The target is a bacterial AB hydrolase-1 domain-containing protein.

Target sequence, possibly a single domain: MMIHEYGLNNEKIVVLIHPSYVMWNYFDFVIALLKDNCHIIVPALPGYDEEHPKENFTSVEKIADDIADILIAKNIETIDVLYGCSMGGSIVLRMLVTRKIGIKNAICDGAITP

Starting minibinder sequence: SSRALRRRVARIFREFHARNRAESDLPPFSPREIARLRREYERNPELAERIEGAAAFFDFYESRLR

Computed backbone of the complex, before any changes:
């Protein structure tokens, strides 16, 4: 799993989890607004490269664990804000329950259509 | 001040979604899986304090499974 980082000199850690069927750079507008004040981390979810990208609950659970493991390996013990929408919201909900990494605040957005 | 940052991020994403009219499907979850996850949040109120939108997410997703 590839991760993309912006604002690496900033102390506040913000992780953005993109929804299914979009590229990791879907959040470019948001990144531009936050990177001057936050260390932003965007995992590129492996859903397009797997044989079963639409796979069930275990895929979300594994992705949530993989994200936490990568961050811990980079010596990031705590996330200040964790955001996810749609599929990404499911991952956020799972990450808080597993308690594998510290999360101070999170946002789970449901449907993204008005 | 991480609560203040959460408010700023939430505001930015509200504006982002208003402009980007993107449609997306939620991943397929069974009603059993959603109910299990909801129970974890009910049993652990400290998690619910740190996350914005969990209850609304569960309600929305469950309504889509019918």
């Amino acid at each position: 799993m590839m991760i993309h980082e912006y604002g690496l000199n900033n102390e506040k850690i913000v992780v953005l989890i993109h929804p299914s069927y979009v590229m990791w750079n879907y959040f470019d507008f948001v990144i531009a607004l936050l990177k001057d004040n936050c260390h932003i981390i965007v995992p590129a979810l492996p859903g397009y490269d797997e044989e079963h990208p639409k796979e069930n609950f275990t895929s979300v659970e594994k992705i949530a664990d993989d994200i936490a493991d990568i961050l811990i390996a980079k010596n990031i013990e705590t996330i200040d804000v964790l955001y996810g929408c749609s599929m990404g919201g499911s991952i956020v909900l799972r990450m808080l329950v597993t308690r594998k990494i510290g999360i101070k605040n999170a946002i789970c957005d449901g449907a993204i259509t008005p | 001040s991480s609560r203040a940052l959460r408010r700023r991020v939430a505001r930015i994403f509200r504006e982002f979604h208003a402009r980007n009219r993107a449609e997306s499907d939620l991943p397929p979850f069974s009603p059993r899986e959603i109910a299990r996850l909801r129970r974890e949040y009910e049993r652990n109120p400290e998690l619910a304090e740190r996350i914005e939108g969990a209850a609304a997410f569960f309600d929305f997703y469950e309504s889509r499974l019918r």

All structures and binding effects described here are computed, and however plausible, none has been measured.

The starting design is the first template, and the first mutant carries R8Q, L26K and E46L. Binder Arg8 hydrogen-bonds to the backbone of target Leu33, binder Leu26 has no regular partner, and binder Glu46 forms a salt bridge with target Arg99. Predicted binding is greatly reduced. The mutant cannot be placed reliably on the target, perhaps because two polar anchors are disturbed at once.

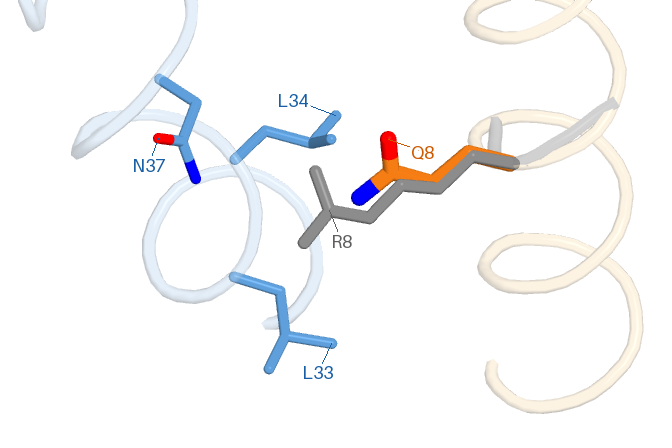
Binder mutation R8Q beside target Leu33, Leu34 and Asn37, with the old side chain gray, the new one orange and target residues blue. In every panel, a dashed line is a polar contact in that particular model; the text follows the consensus of the predictions, so the two can differ.

R19S and F29Y alter binder Arg19, which grazes target Phe29, and the binder's own Phe29, a loop residue resting on target Val60 and Ser90. The pair is predicted to be very damaging. Ser19 finds no lasting partner, Tyr29 keeps only target Ser90, and binder Phe16 loses target Phe27. The added hydroxyl may be a poor match for the nonpolar surface of target Val60.

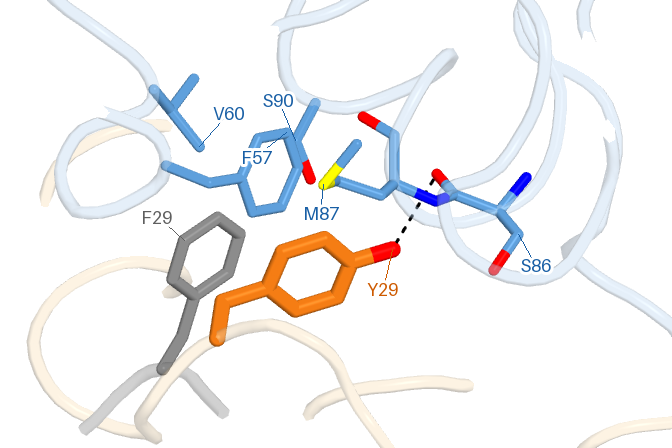
Binder mutation F29Y with target Val60, Met87 and Ser90.

F13H, S24A and R50I come together. In helix 1, binder Phe13 lies against target Leu16, Phe27, Val30 and Tyr83. Binder Ser24 touches target Ile112, while binder Arg50 leans on target Lys104 and hydrogen-bonds to the backbones of target Ile103 and Ala106. Predicted binding is sharply reduced, and no dependable complex emerges. A polar histidine in a hydrophobic patch is one likely cause.

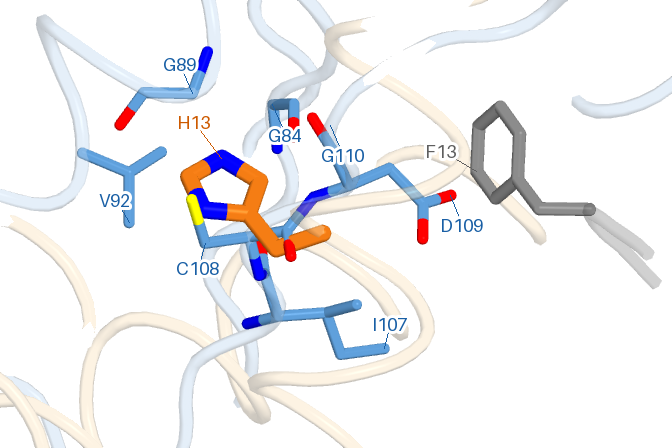
F13H laid onto the template's pose, with target Ile107, Cys108 and Asp109.

The next mutant combines R21G, N44Q and R50L. Binder Arg21 makes no consistent contact, binder Asn44 hydrogen-bonds to target Arg99, and binder Arg50 engages target Ile103, Lys104 and Ala106 from helix 3. The combination is predicted to be advantageous and becomes the template. Gln44 keeps the bond to target Arg99 and adds one to the backbone of target Val97, plausibly through its longer reach. Leu50 retains the backbone bond to target Ala106 and trades its other contacts for hydrophobic packing on target Leu96. Gly21 stays free. Elsewhere, binder Glu40 gains a salt bridge with target Arg94, and helix 1 gains some contacts while losing others. The benefit cannot be assigned to any one mutation.

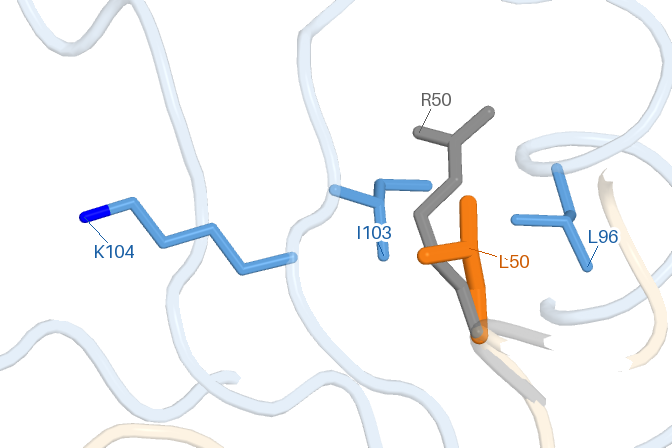
R50L with target Leu96, Ile103 and Lys104.

F13L and F57Q replace two binder rings: Phe13, in the patch around target Phe27 and Tyr83, and helix 4's Phe57, which covers target Ser90, Leu93 and Cys108. The predicted effect is severely damaging. No trustworthy arrangement is found; leucine may underfill the first site, and glutamine may be too polar for the second.

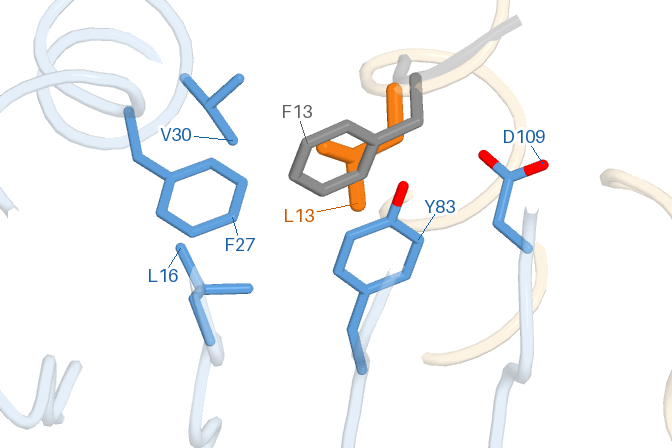
F13L with target Leu16, Phe27, Val30 and Tyr83.

F16L and Y41I exchange aromatic side chains for aliphatic ones. Binder Phe16 meets target Tyr26 and Phe29, and binder Tyr41, in helix 2, meets target Leu93 and Val97. Predicted binding is reduced. Ile41 keeps both partners, but Leu16 holds only target Tyr26, and binder Gln44 loses its bond to target Val97. The smaller side chains probably cover these surfaces less fully.

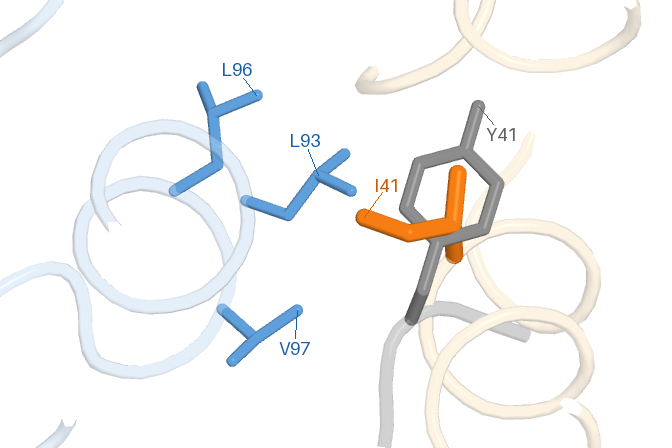
Y41I with target Leu93, Leu96 and Val97.

Another mutant carries F16I, E40Y and F60L. Binder Phe16 sits against target Tyr26 and Phe29, binder Glu40 pairs with target Arg94 and touches target Val97, and binder Phe60 has no stable contact. This set is predicted to be highly damaging. Ile16 swaps target Tyr26 for Thr113, Tyr40 keeps only target Val97, and Leu60 reaches target Gly110. Binder Leu47 also leaves target Leu96. The lost salt bridge and aromatic packing seem to outweigh the gains.

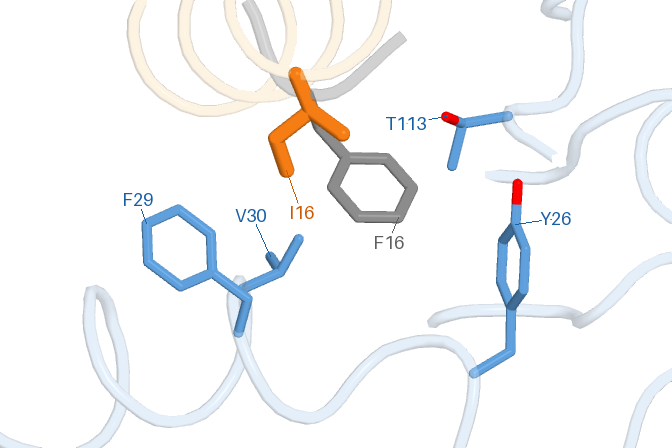
F16I with target Tyr26, Phe29, Val30 and Thr113.

D25G and P28G both fall in the loop after helix 1, where binder Asp25 skims target Ser86 and binder Pro28 rests on target Met87. Predicted binding is improved, and both mutations join the template. The glycines make only faint contact, Gly25 with target Ser86 and Ala111, and Gly28 with target Val60 and Met87. Among several adjustments in helix 1, binder Val9 regains target Leu34 and binder Phe16 regains target Phe27. A more flexible loop may let the surrounding segments settle more comfortably.

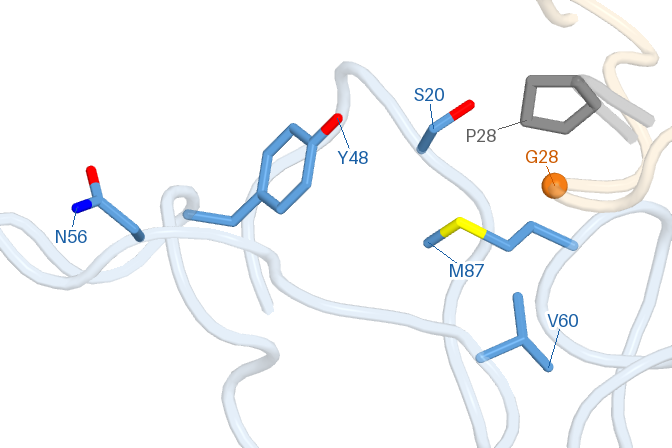
P28G with target Ser20, Val60 and Met87.

E15A, E40F and I51S follow. Binder Glu15 has no regular partner, binder Glu40 meets target Arg94 and Val97, and binder Ile51 nestles among target Leu93, Leu96, Ala106 and Cys108. Together the mutations are predicted to be strongly damaging. The binding mode becomes uncertain, plausibly because serine cannot fill the hydrophobic site and phenylalanine cannot form a salt bridge.

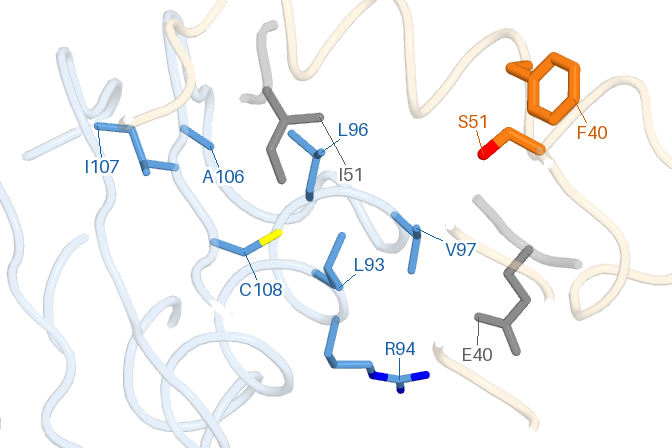
I51S and E40F laid onto the template's pose, with target Leu93, Arg94, Leu96 and Cys108.

R6L and F58Y change binder Arg6, which lies along target Asn105 and Ile107, and binder Phe58, which touches target Leu93. Predicted binding is much reduced. With no reliable complex to inspect, the cause is unclear, although a hydroxyl beside the target leucine could be unfavorable.

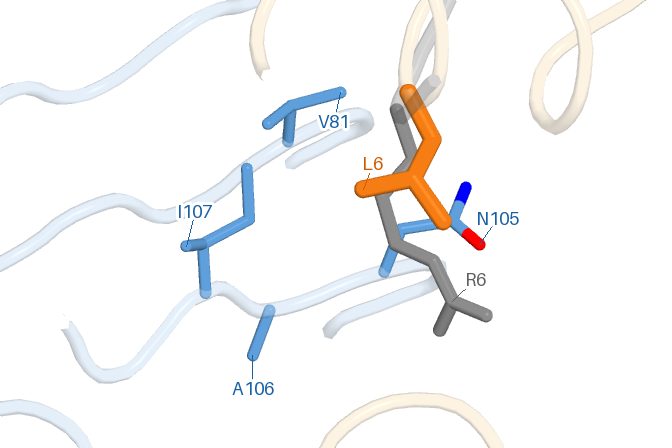
R6L with target Val81, Asn105 and Ile107.

F13K, A22L and L47V affect three separate regions. Binder Phe13 occupies the patch at target Phe27 and Tyr83, binder Ala22 brushes target Ile112 through Pro114, and binder Leu47 presses on target Leu96 and Val97. The result is heavily reduced predicted binding, with no well-defined placement. Burying lysine's charge is probably costly, and valine may fall short of leucine's reach.

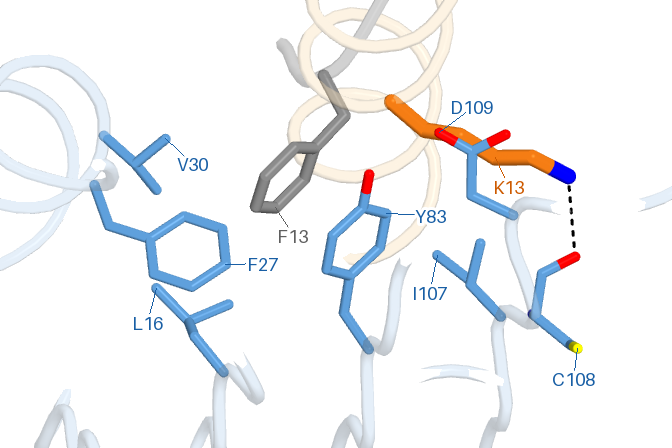
F13K with target Leu16, Phe27, Val30 and Tyr83.

R6Y, I12S and R19K all lie in helix 1. Binder Arg6 contacts target Asn105 and Ile107, binder Ile12 fits against target Val30, Leu33 and Leu34, and binder Arg19 just reaches target Phe29. The trio is predicted to be very damaging. Its contacts cannot be trusted, but replacing isoleucine with a small polar residue likely weakens the packing between the binder and target helices.

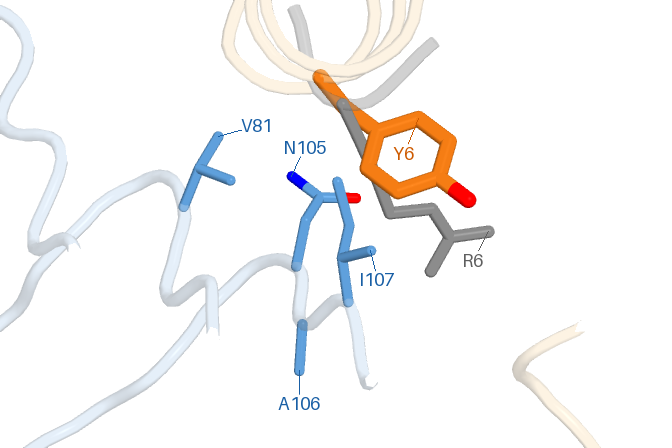
R6Y with target Val81, Asn105 and Ile107.

L50Q is paired with F57S. Binder Leu50 shares a backbone hydrogen bond with target Ala106, and binder Phe57 now spans target Ser86, Gly89, Ser90, Leu93 and Cys108 through Gly110. Predicted binding is drastically reduced, and the mutant finds no clear position. Glutamine could in principle keep a backbone bond, so removal of the ring is the likelier cause.

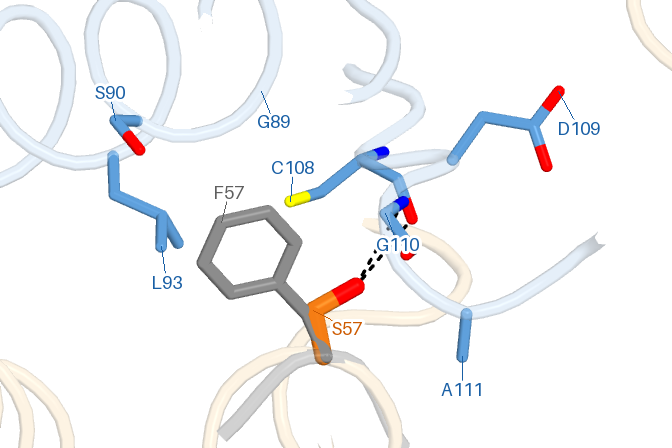
F57S with target Gly89, Ser90, Leu93 and Cys108.

E46D and I51L alter binder Glu46, the salt-bridge partner of target Arg99, and binder Ile51, which touches target Leu93, Leu96, Ala106 and Cys108. These mutations are predicted to be damaging. Asp46 preserves the salt bridge, while Leu51 loses target Leu93 and picks up target Ile107. Side-chain length or branching may matter even when the chemistry is conserved, though the contacts offer no firm explanation.

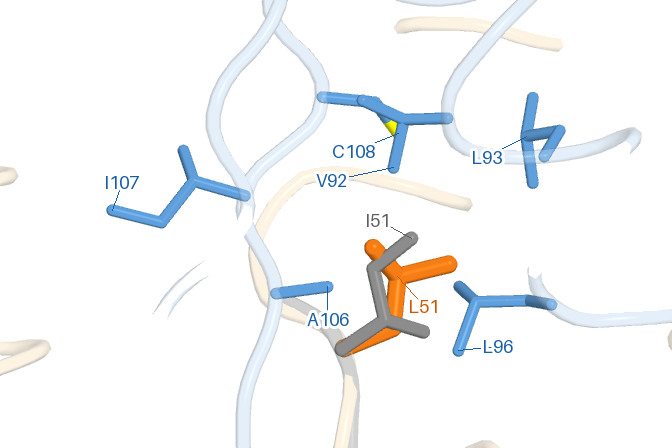
I51L with target Leu93, Leu96, Ile107 and Cys108.

E40N, L47Q and F57Y surround one target helix. Binder Glu40 pairs with target Arg94, binder Leu47 covers target Leu96 and Val97, and binder Phe57 lies against target Gly89, Gly110 and their neighbors. Predicted binding is severely reduced, leaving no credible complex. The mutant removes a charge and puts polar groups on two packing side chains, any of which could be responsible.

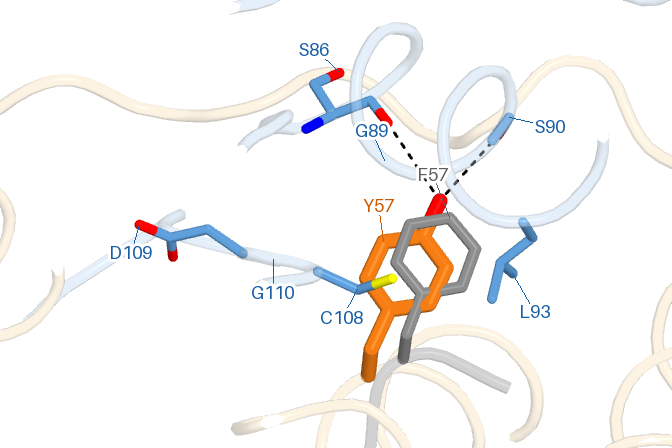
F57Y with target Ser86, Gly89, Leu93 and Gly110.

P27W and F57H replace binder Pro27, whose backbone hydrogen-bonds to target Ser90, and binder Phe57, seated between target Leu93 and Gly110. The prediction is that they are highly damaging. The binder shifts: Trp27 makes a backbone bond with target Cys108, and His57 only grazes target Ser90. A smaller, more polar ring may fail to hold the site, or the bulky tryptophan may displace it.

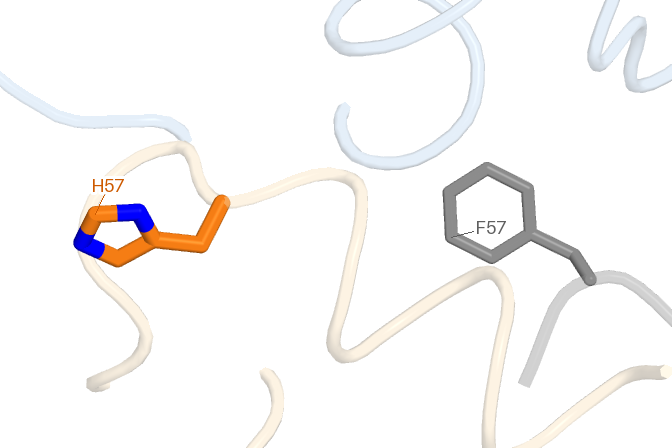
F57H with the old binder laid onto the new pose, and no target residue near enough to draw.

R6E and F60H modify binder Arg6, alongside target Asn105 and Ile107, and binder Phe60, which now touches target Ala111. Predicted binding is greatly reduced. The binder moves, with Glu6 keeping both partners and His60 making no lasting contact. Lost packing in helix 4 may contribute, as may the charge reversal, although Glu6's contacts reveal no penalty.

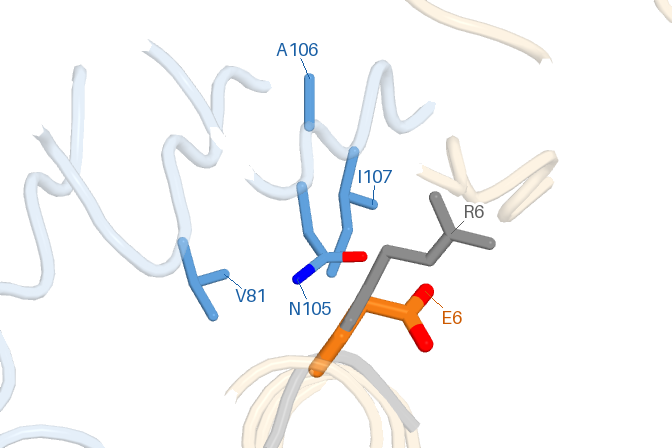
R6E with target Val81, Asn105 and Ile107.

A further mutant carries R36F, L47K and F58V. Binder Arg36 has no consistent partner, binder Leu47 rests on target Leu96 and Val97, and binder Phe58 meets target Leu93. The set is predicted to be strongly damaging, and its placement is unresolved. Lysine probably suits this hydrophobic surface poorly, especially near target Arg99, and valine offers less packing surface than a ring.

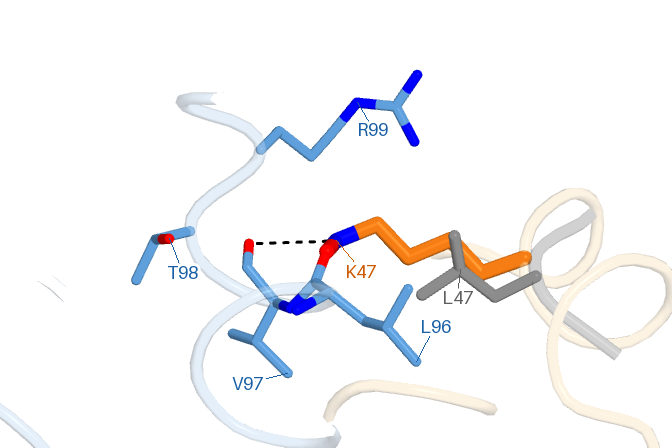
L47K with target Leu96, Val97 and Arg99.

The best design overall carries R21G, D25G, P28G, N44Q and R50L. Its predicted binding is greatly improved over the start, and its interface is modelled with confidence.

Final sequence: SSRALRRRVARIFREFHARNGAESGLPGFSPREIARLRREYERQPELAELIEGAAAFFDFYESRLR

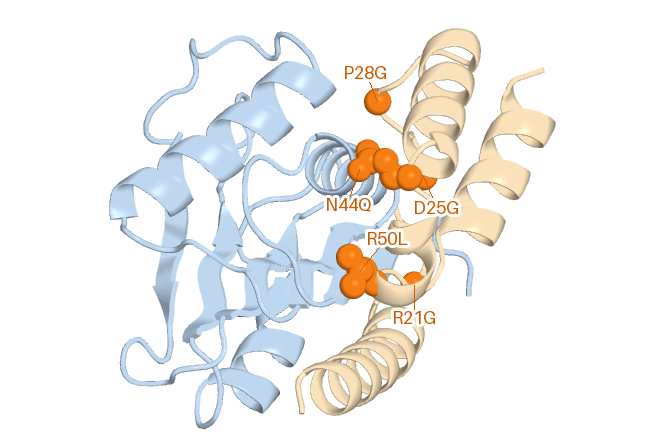
The whole final complex, with the target pale blue, the binder pale orange and side chains that differ from the start as orange spheres.

The predictions favor a binder that covers two largely hydrophobic surfaces, though every mutant has several mutations, so preferences at single positions are inferences. On the first surface, around target Phe27, Val30 and Tyr83, they favor phenylalanine at binder positions 13 and 16 beside an aliphatic Ile12. On the second, around target Leu93, Leu96 and Cys108, they favor binder Leu47, a β-branched Ile51, and the nonpolar rings of Phe57 and Phe58.

Around this packing, the favored design keeps Arg6 and pairs binder Glu40 and Glu46 with target Arg94 and Arg99. Binder Gln44 hydrogen-bonds to target Val97 and Arg99, and the backbones of binder Leu50 and Glu52 pair with the target strand holding Ala106 and Cys108. The predicted gains come with glycines in the loop after helix 1 and with Gln44 and Leu50 flanking the binder's packing residues. The predictions argue against shrinking the aromatic anchors, putting polar or charged groups into either hydrophobic surface, and giving up the salt bridges.